The surface this binder covers is mostly helical, a patch of aromatic and aliphatic side chains with charged residues around its edge. It belongs to a DUF7344 domain-containing protein from Halorussus, and the binder is a 68-residue minibinder that meets it with its first two helices.

Target sequence: MDFETAFDLLSNEYRRAIVALLDEEGSVPRERLPRRLLARGVGPDDDRTRRRLRIALHHNHLPRLADAGVLTYDDEAVTATAKVAAVASWLDGSNHTPTTARSDLDEQLTAFYA

Starting binder: SKKKAIKLAKRWRRALAKAKKKDPDSSDARFKYRFTKRAIRIYEKMGVLSKKDAEELLEALEKVKNAN

Backbone model:
């Protein structure tokens, strides 16, 4: 994954929340994902927002993240891949070099291009 | 290439400016700032951007971050 693709993937706050949630939990039931995301404060936690989010997850967010190899999903569950931790490292709130960048730039670049 | 890296960094800086106009303290604005800064520094380390070009892009980025 190159920098342009990573930026476009993570530019949406719901996609950032999905990546963070899966990095923490590994797997989430598909039907519960909208409520889990709204509980994290990315949008209003009401029925209308949950319905709209469910549609956007189906048509946009889950397909994009799956195409990037960050997660897999079916009707039952959304499940992290091994890539989720590397992608989640870009979500660190620090203005400093992130923990994964601290390890080795070559390793990060390999992960992005592998 | 150097030309593509500069173009991308400028595009990402504009995306930060838009996010700040909407909500300057949002998680969206903070992410866009941090991502763009990190990408410029990695491009410099790889040799894709010269030190001078990276410094110019970083200076422009900080101006956008600090604008009210």
């Amino acid at each position: 994954m190159d920098f342009e693709t990573a930026f476009d993937l993570l530019s949406n706050e719901y996609r950032r929340a999905i990546v963070a949630l899966l990095d923490e939990e590994g797997s989430v039931p598909r039907e519960r994902l909208p409520r889990r995301l709204l509980a994290r404060g990315v949008g209003p936690d009401d029925d209308r927002t949950r319905r709209r989010l469910r549609i956007a997850l189906h048509h946009n967010h889950l397909p994009r993240l799956a195409d990037a190899g960050v997660l897999t999903y079916d009707d039952e569950a959304v499940t992290a891949t091994a890539k989720v931790a590397a992608v989640a490292s870009w979500l660190d709130g620090s203005n400093h070099t992130p923990t994964t960048a601290r390890s080795d730039l070559d390793e990060q670049l390999t992960a992005f291009y592998a | 290439s150097k030309k593509k890296a500069i173009k991308l960094a400028k595009r990402w800086r504009r995306a930060l400016a838009k996010a700040k106009k909407k909500d300057p303290d949002s998680s969206d604005a903070r992410f866009k700032y941090r991502f763009t800064k990190r990408a410029i520094r990695i491009y410099e380390k790889m040799g894709v951007l010269s030190k001078k070009d990276a410094e110019e892009l970083l200076e422009a980025l900080e101006k956008v971050k600090n604008a009210n």

Every structure and every shift in binding described here comes from computation, not from experiment. Each variant makes one change to the current lead, the best design up to that point, and is judged against it.

## K65->H

Binder K65, on helix 3, has no lasting contact with the target. Is K65->H bad news for binding?

No, it is very good news: predicted binding rises sharply, and this variant becomes the current lead. H65 has no lasting contact either. Elsewhere, binder S27 gains a hydrogen bond to target R16, and binder F31 settles against target F7 and S11. Binder R11 loses its salt bridge to target D8, and binder R38 leaves target P98. Any effect seems indirect, and the contacts at position 65 do not explain it.

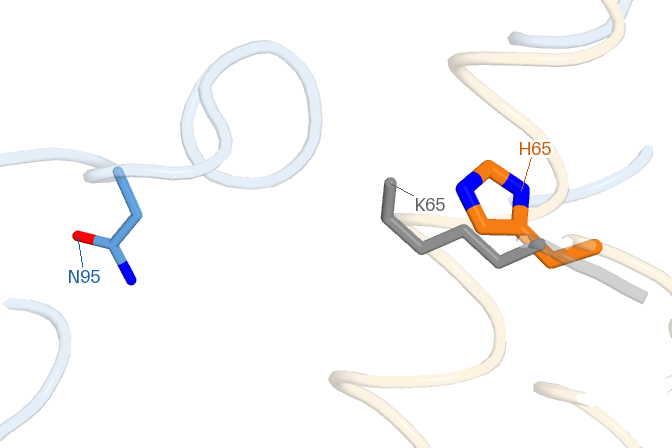
K65->H near target N95, with the old side chain in gray, the new one in orange and the target in blue. In every panel, a dashed line is a polar contact in that particular model; only those that persist from model to model count as bonds in the text.

## L8->I

On helix 1, binder L8 rests against target E4. Is the L8->I variant predicted to strengthen or weaken binding?

It is predicted to weaken it greatly. I8 lies against target F3 instead, and the pose shifts. Binder W12 loses target F3, and binder K32 comes close to the like charge of target R16. Isoleucine branches nearer the backbone than leucine, which may seat the helix differently.

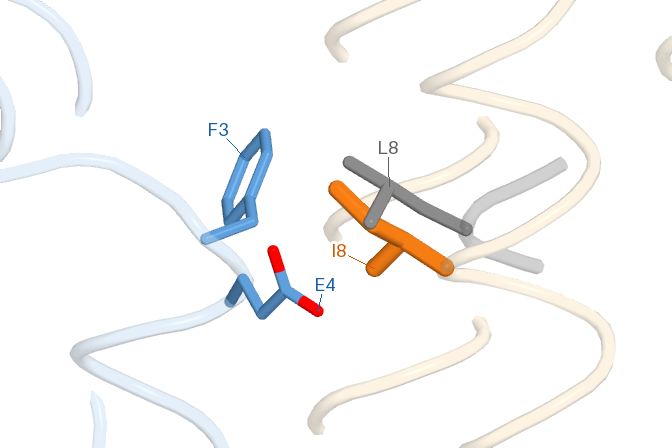
L8->I with target F3 and E4.

## S27->D

Binder S27, on helix 2, hydrogen bonds to target E13 and R16. Suppose S27->D is introduced: what happens to binding?

Very little, by prediction, and the current lead stays. D27 only grazes target R16, so the serine's hydrogen bonds appear dispensable.

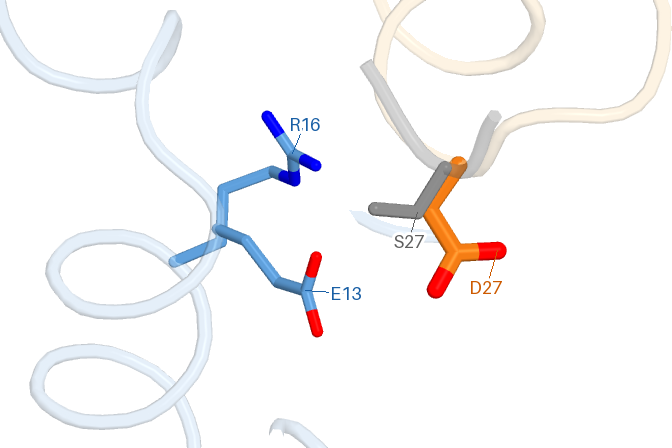
S27->D with target E13 and R16.

## R11->Y

Binder R11 forms a salt bridge with target E4. Does R11->Y spell trouble for binding?

Yes, predicted binding suffers. Y11 leans on target F7, but the salt bridge is gone, and binder A39 loses touch with target W90. Extra aromatic packing apparently does not repay the loss of a positive charge beside an acidic residue.

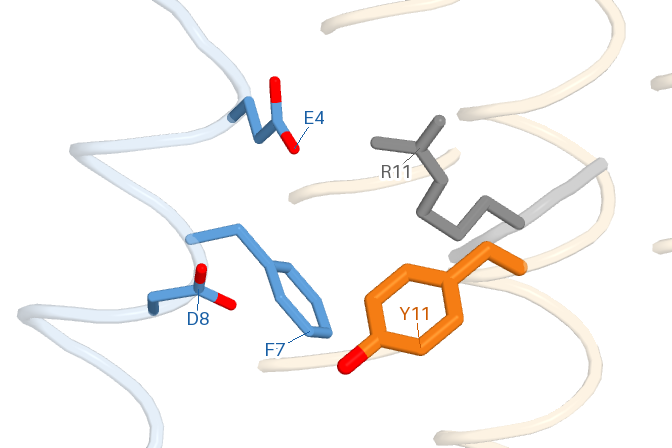
R11->Y with target E4, F7 and D8.

## W12->Y

Binder W12 lies against the rings of target F3 and F7. Should we expect W12->Y to strengthen or weaken binding?

The prediction is weaker binding. Y12 keeps target F7 and hydrogen bonds to the backbone of target F3 and E4, while binder L8, F31 and A39 each lose some packing. Tyrosine probably covers this hydrophobic spot less well than tryptophan's broad double ring.

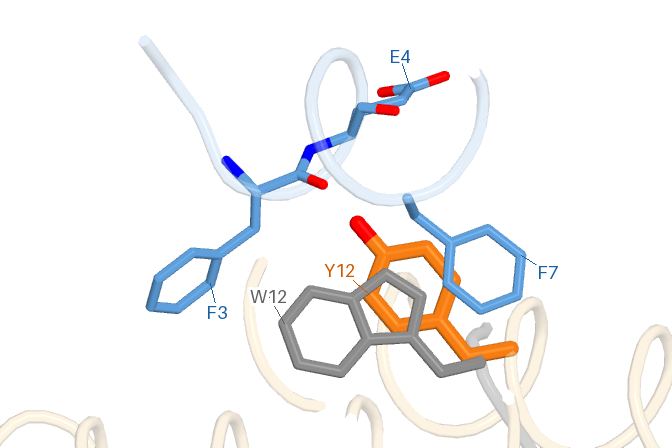
W12->Y with target F3, E4 and F7.

## R38->L

Binder R38 runs along target W90 and hydrogen bonds to the backbone of target S89. If we make R38->L, what becomes of binding?

It is predicted to fall steeply, and the binder can no longer be placed reliably on the target. That leaves no new contacts to read. Leucine lacks arginine's reach and its hydrogen-bonding tip, and either might matter.

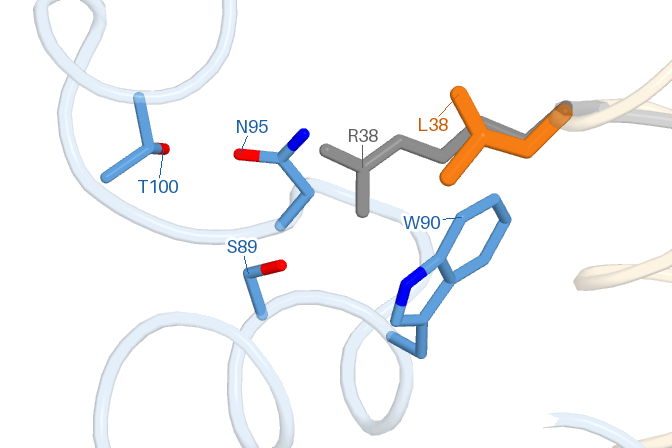
R38->L, with the variant laid onto the earlier design's pose, beside target S89, W90, N95 and T100.

## K45->W

Binder K45, late in helix 2, has no persistent target partner in the current lead. Is K45->W good or bad news?

It is very bad news: predicted binding drops far, and no dependable pose emerges. The contacts offer no explanation, though a bulky ring or the lost charge could be responsible. A position without contacts is not necessarily free to change.

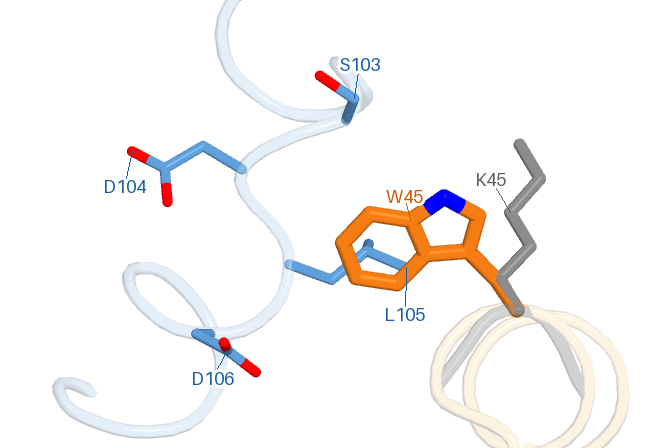
K45->W, with the variant laid onto the earlier design's pose, beside target S103, D104, L105 and D106.

## F31->L

Binder F31 nestles among target F7, L10, S11 and R16. Is F31->L predicted to tighten or loosen binding?

It is predicted to loosen it severely, leaving the binder's placement uncertain. Leucine is also hydrophobic, so the difficulty may be how its shape fits among these particular neighbours.

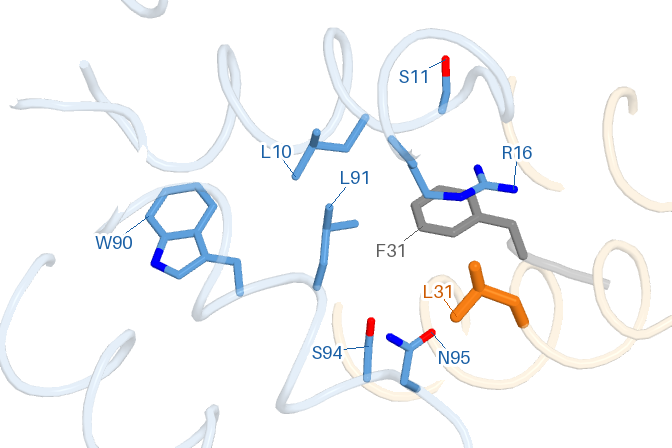
F31->L with target residues including L10, S11, R16, W90 and L91.

## F35->Q

Binder F35 sits amid target F3, A6, F7 and W90. Suppose we try F35->Q: how does binding respond?

Predicted binding weakens drastically, with no trustworthy pose. A polar amide is probably a poor substitute for a ring in such nonpolar surroundings, where it would struggle to find hydrogen-bond partners.

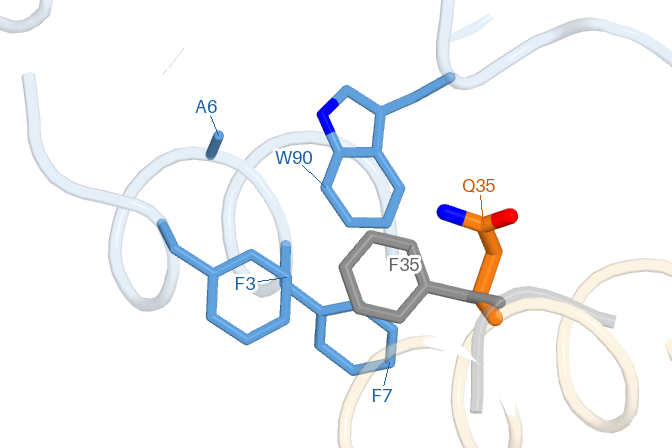
F35->Q with target F3, A6, F7 and W90.

## W12->I

Binder W12 spans target F3 and F7. Is W12->I bad news for binding?

Yes, predicted binding suffers heavily. I12 reaches only target F7. Binder L8 picks up target F3, but binder A15 and A39 lose target F7 and W90, respectively. Isoleucine costs more than tyrosine does, suggesting that this position benefits from a large aromatic surface.

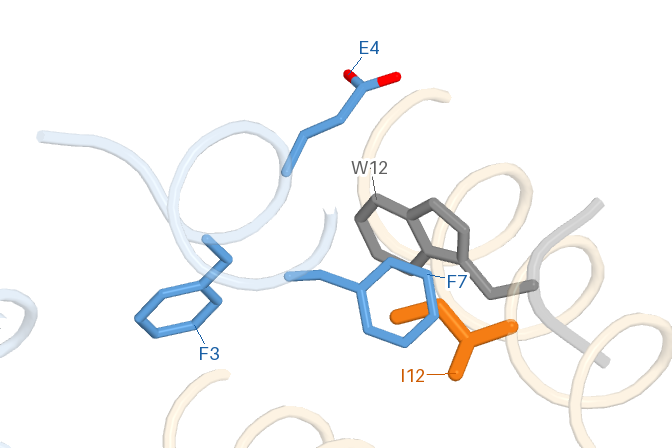
W12->I with target F3, E4 and F7.

## T36->F

Binder T36 only brushes target F7. Is the T36->F variant expected to bind more strongly or more weakly?

It is expected to bind far more weakly. F36 does press against target F7, but binder S27, F31 and A39 lose contacts with target R16, S11 and W90, respectively. The added bulk may keep helix 2 from sitting snugly.

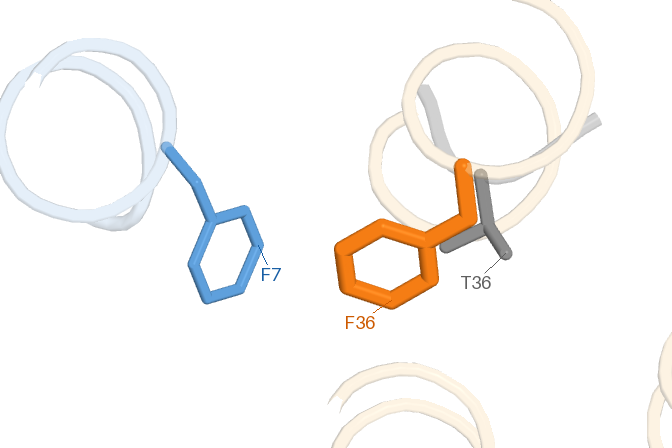
T36->F with target F7.

## D28->A

Binder D28 makes a salt bridge with target R16. What happens to binding if D28->A removes the charge?

Predicted binding hardly moves, and the current lead is kept. A28 scarcely reaches target R16, while binder I42 gains contact with target T110. A salt bridge at the edge of an interface competes with water, which may be why this one seems worth little.

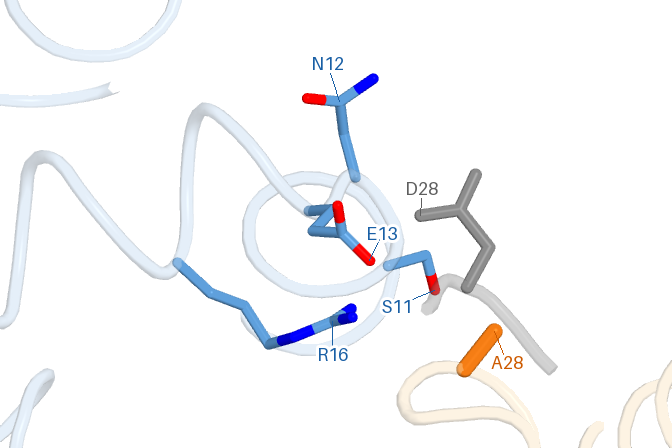
D28->A with target S11, N12, E13 and R16.

## A15->G

The methyl group of binder A15 touches target F7. Is A15->G welcome or unwelcome news for binding?

It is most unwelcome, with a large predicted loss. G15 holds no stable contact and the pose shifts: binder R11 trades target E4 for D8, and binder W12 trades target F3 for L10. Both the missing methyl and glycine's tendency to destabilize helices could contribute.

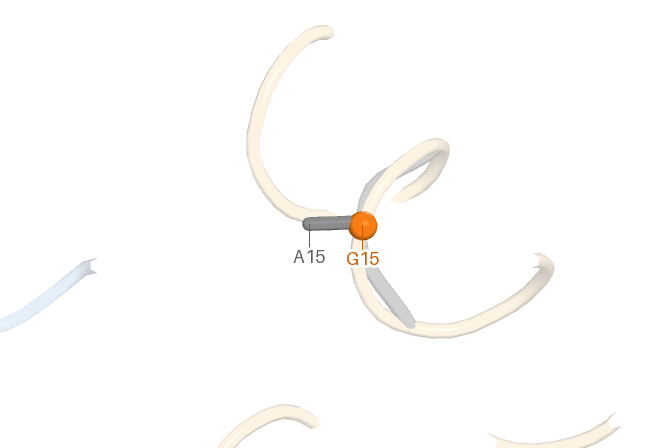
A15->G, with the old binder laid onto the new pose and no target residue close enough to draw.

## F35->L

Binder F35 contacts target F3, A6, F7 and W90. Is F35->L, which keeps the position hydrophobic, predicted to strengthen or weaken binding?

It is predicted to weaken it greatly, and no reliable pose is found. Taken with the glutamine variant, this suggests that being nonpolar is not enough, and that the ring's size and flatness matter.

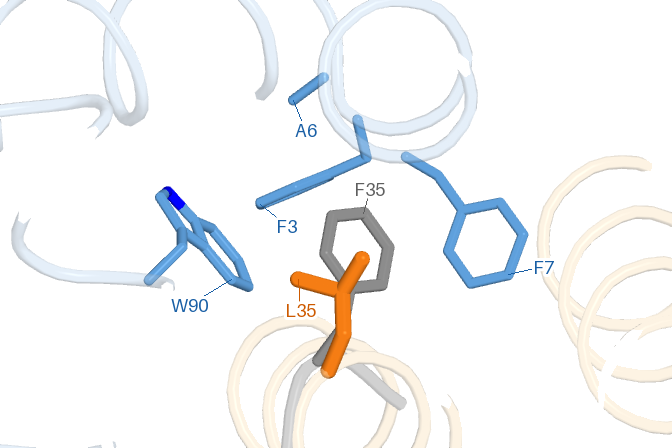
F35->L with target F3, A6, F7 and W90.

## K32->F

Binder K32 lays its side chain against target F7. Suppose K32->F is introduced: what does binding do?

It is predicted to improve, and this variant, which also carries H65, becomes the current lead. F32 contacts target F7 and S11, while binder F31 gives up target S11 and gains W90. Binder K4 forms a salt bridge with target E4, and binder R34 meets target D92. A ring plausibly suits target F7 better than lysine does, and it removes a positive charge near target R16.

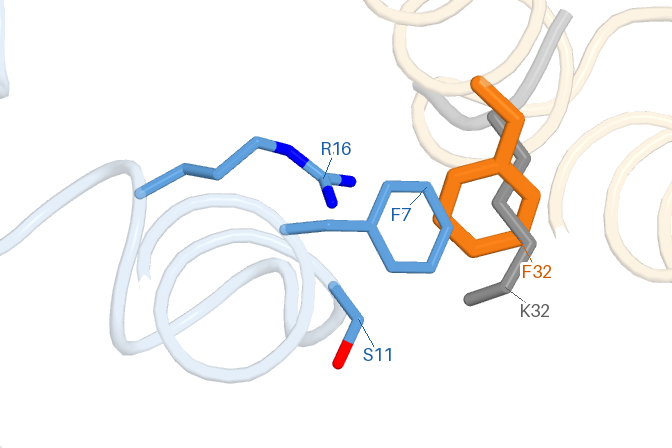
K32->F with target F7, S11 and R16.

## F35->L alongside F32

In the current lead, binder F35 still touches target F3, A6, F7 and W90. With binder F32 now nearby, is F35->L good or bad news?

It is bad news again, as predicted binding falls a long way. The pose shifts and L35 retains only target W90, which binder F31 and A39 both lose. The ring at position 32 apparently cannot stand in for the one at 35.

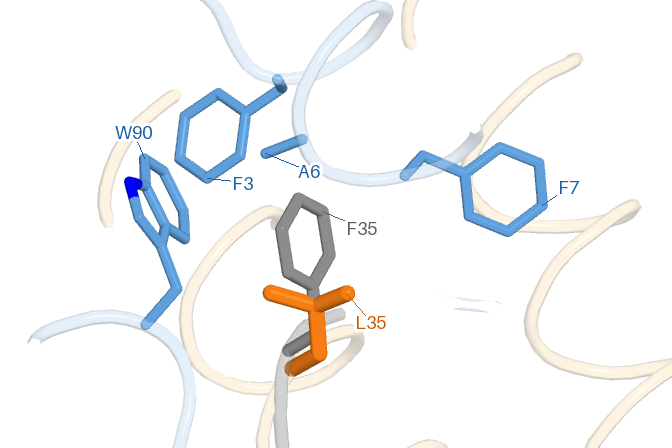
F35->L with target F3, A6, F7 and W90.

## F35->I

Binder F35 links target F3, A6 and F7 on one helix with W90 on another. Does the prediction for F35->I point to stronger or weaker binding?

It points to much weaker binding. I35 holds target F7 and W90 but misses F3 and A6, and binder D28 ends up near the like charge of target E13. None of the replacements tried seems able to fill this space as phenylalanine does.

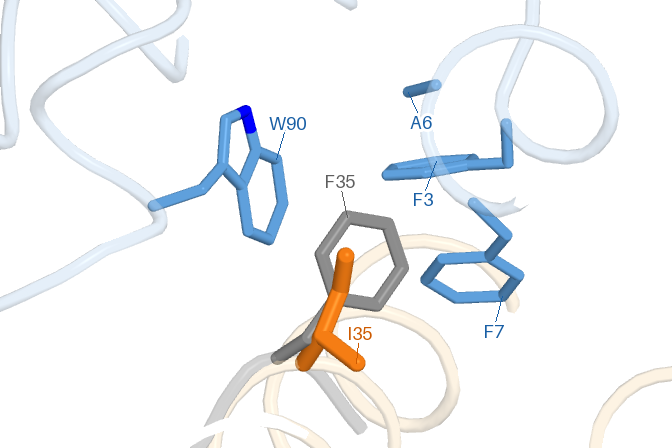
F35->I with target F3, A6, F7 and W90.

## F31->V

Binder F31 now rests on target L10, R16, W90 and L91. If F31->V is made, what happens to binding?

Predicted binding stays about the same, and the current lead stands. V31 keeps only target R16 and L91, so a ring does not seem essential here. Binder F32, absent from the earlier leucine variant, may now share the load. But both the substitution and its background differ, so the cause of the contrast remains open.

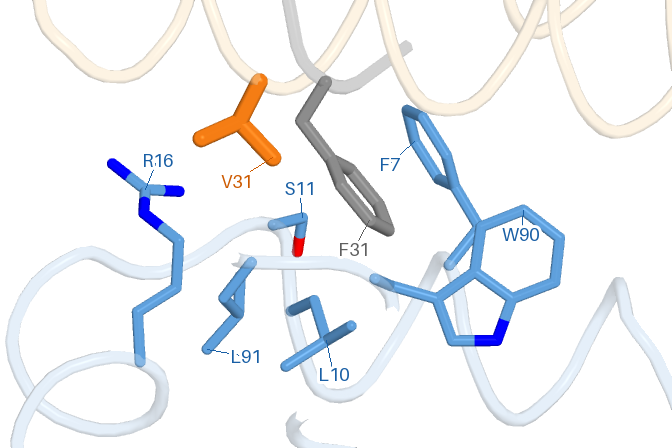
F31->V with target F7, L10, S11, R16, W90 and L91.

## K2->R

Binder K2, at the start of helix 1, makes no sustained contact with the target. Is K2->R bad news for binding?

No, the predicted effect is neutral, and the change is not kept. R2 does not engage the target either, and it preserves the charge, which probably accounts for the result.

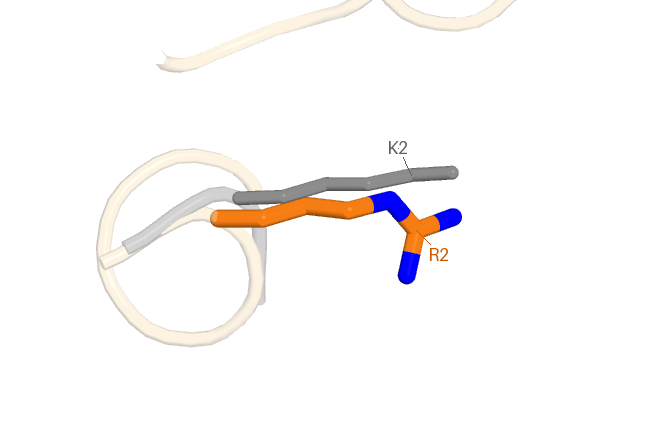
K2->R, with no target residue close enough to draw.

## What this target wants

The best design overall is the variant carrying K65->H and K32->F. It is predicted to bind far better than the start, and its interface is modelled with confidence.

Final binder: SKKKAIKLAKRWRRALAKAKKKDPDSSDARFFYRFTKRAIRIYEKMGVLSKKDAEELLEALEKVHNAN

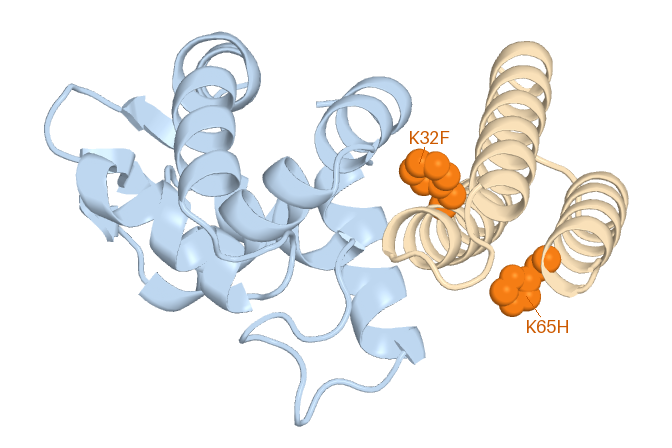
The whole final complex, with the target in pale blue, the binder in pale orange and the side chains that differ from the start as orange spheres.

The predictions favor aromatic side chains over the patch formed by target F3, F7 and W90: phenylalanine at binder position 35, tryptophan at 12, and phenylalanine in preference to lysine at 32. Around them, they favor leucine at 8, alanine at 15 and the modest threonine at 36. They also favor arginine at 11, facing target E4, and at 38, where it reaches target W90 and the nearby backbone. Histidine is strongly preferred to lysine at 65, for reasons the contacts do not reveal.

The edge near target R16 looks more forgiving. Binder S27 and D28 can each give up their polar contacts at little predicted cost, and position 31 accepts valine with F32 present, although leucine fares very poorly in the design with K32.

The predictions argue against shrinking the rings at binder positions 12 and 35, replacing arginine with tyrosine at 11 or leucine at 38, and placing isoleucine at 8, glycine at 15 or a bulky ring at 36 or 45. A new ring against target F7 is favored at position 32 but disfavored at 11 and 36, so its value seems to depend on what it replaces and what it disturbs.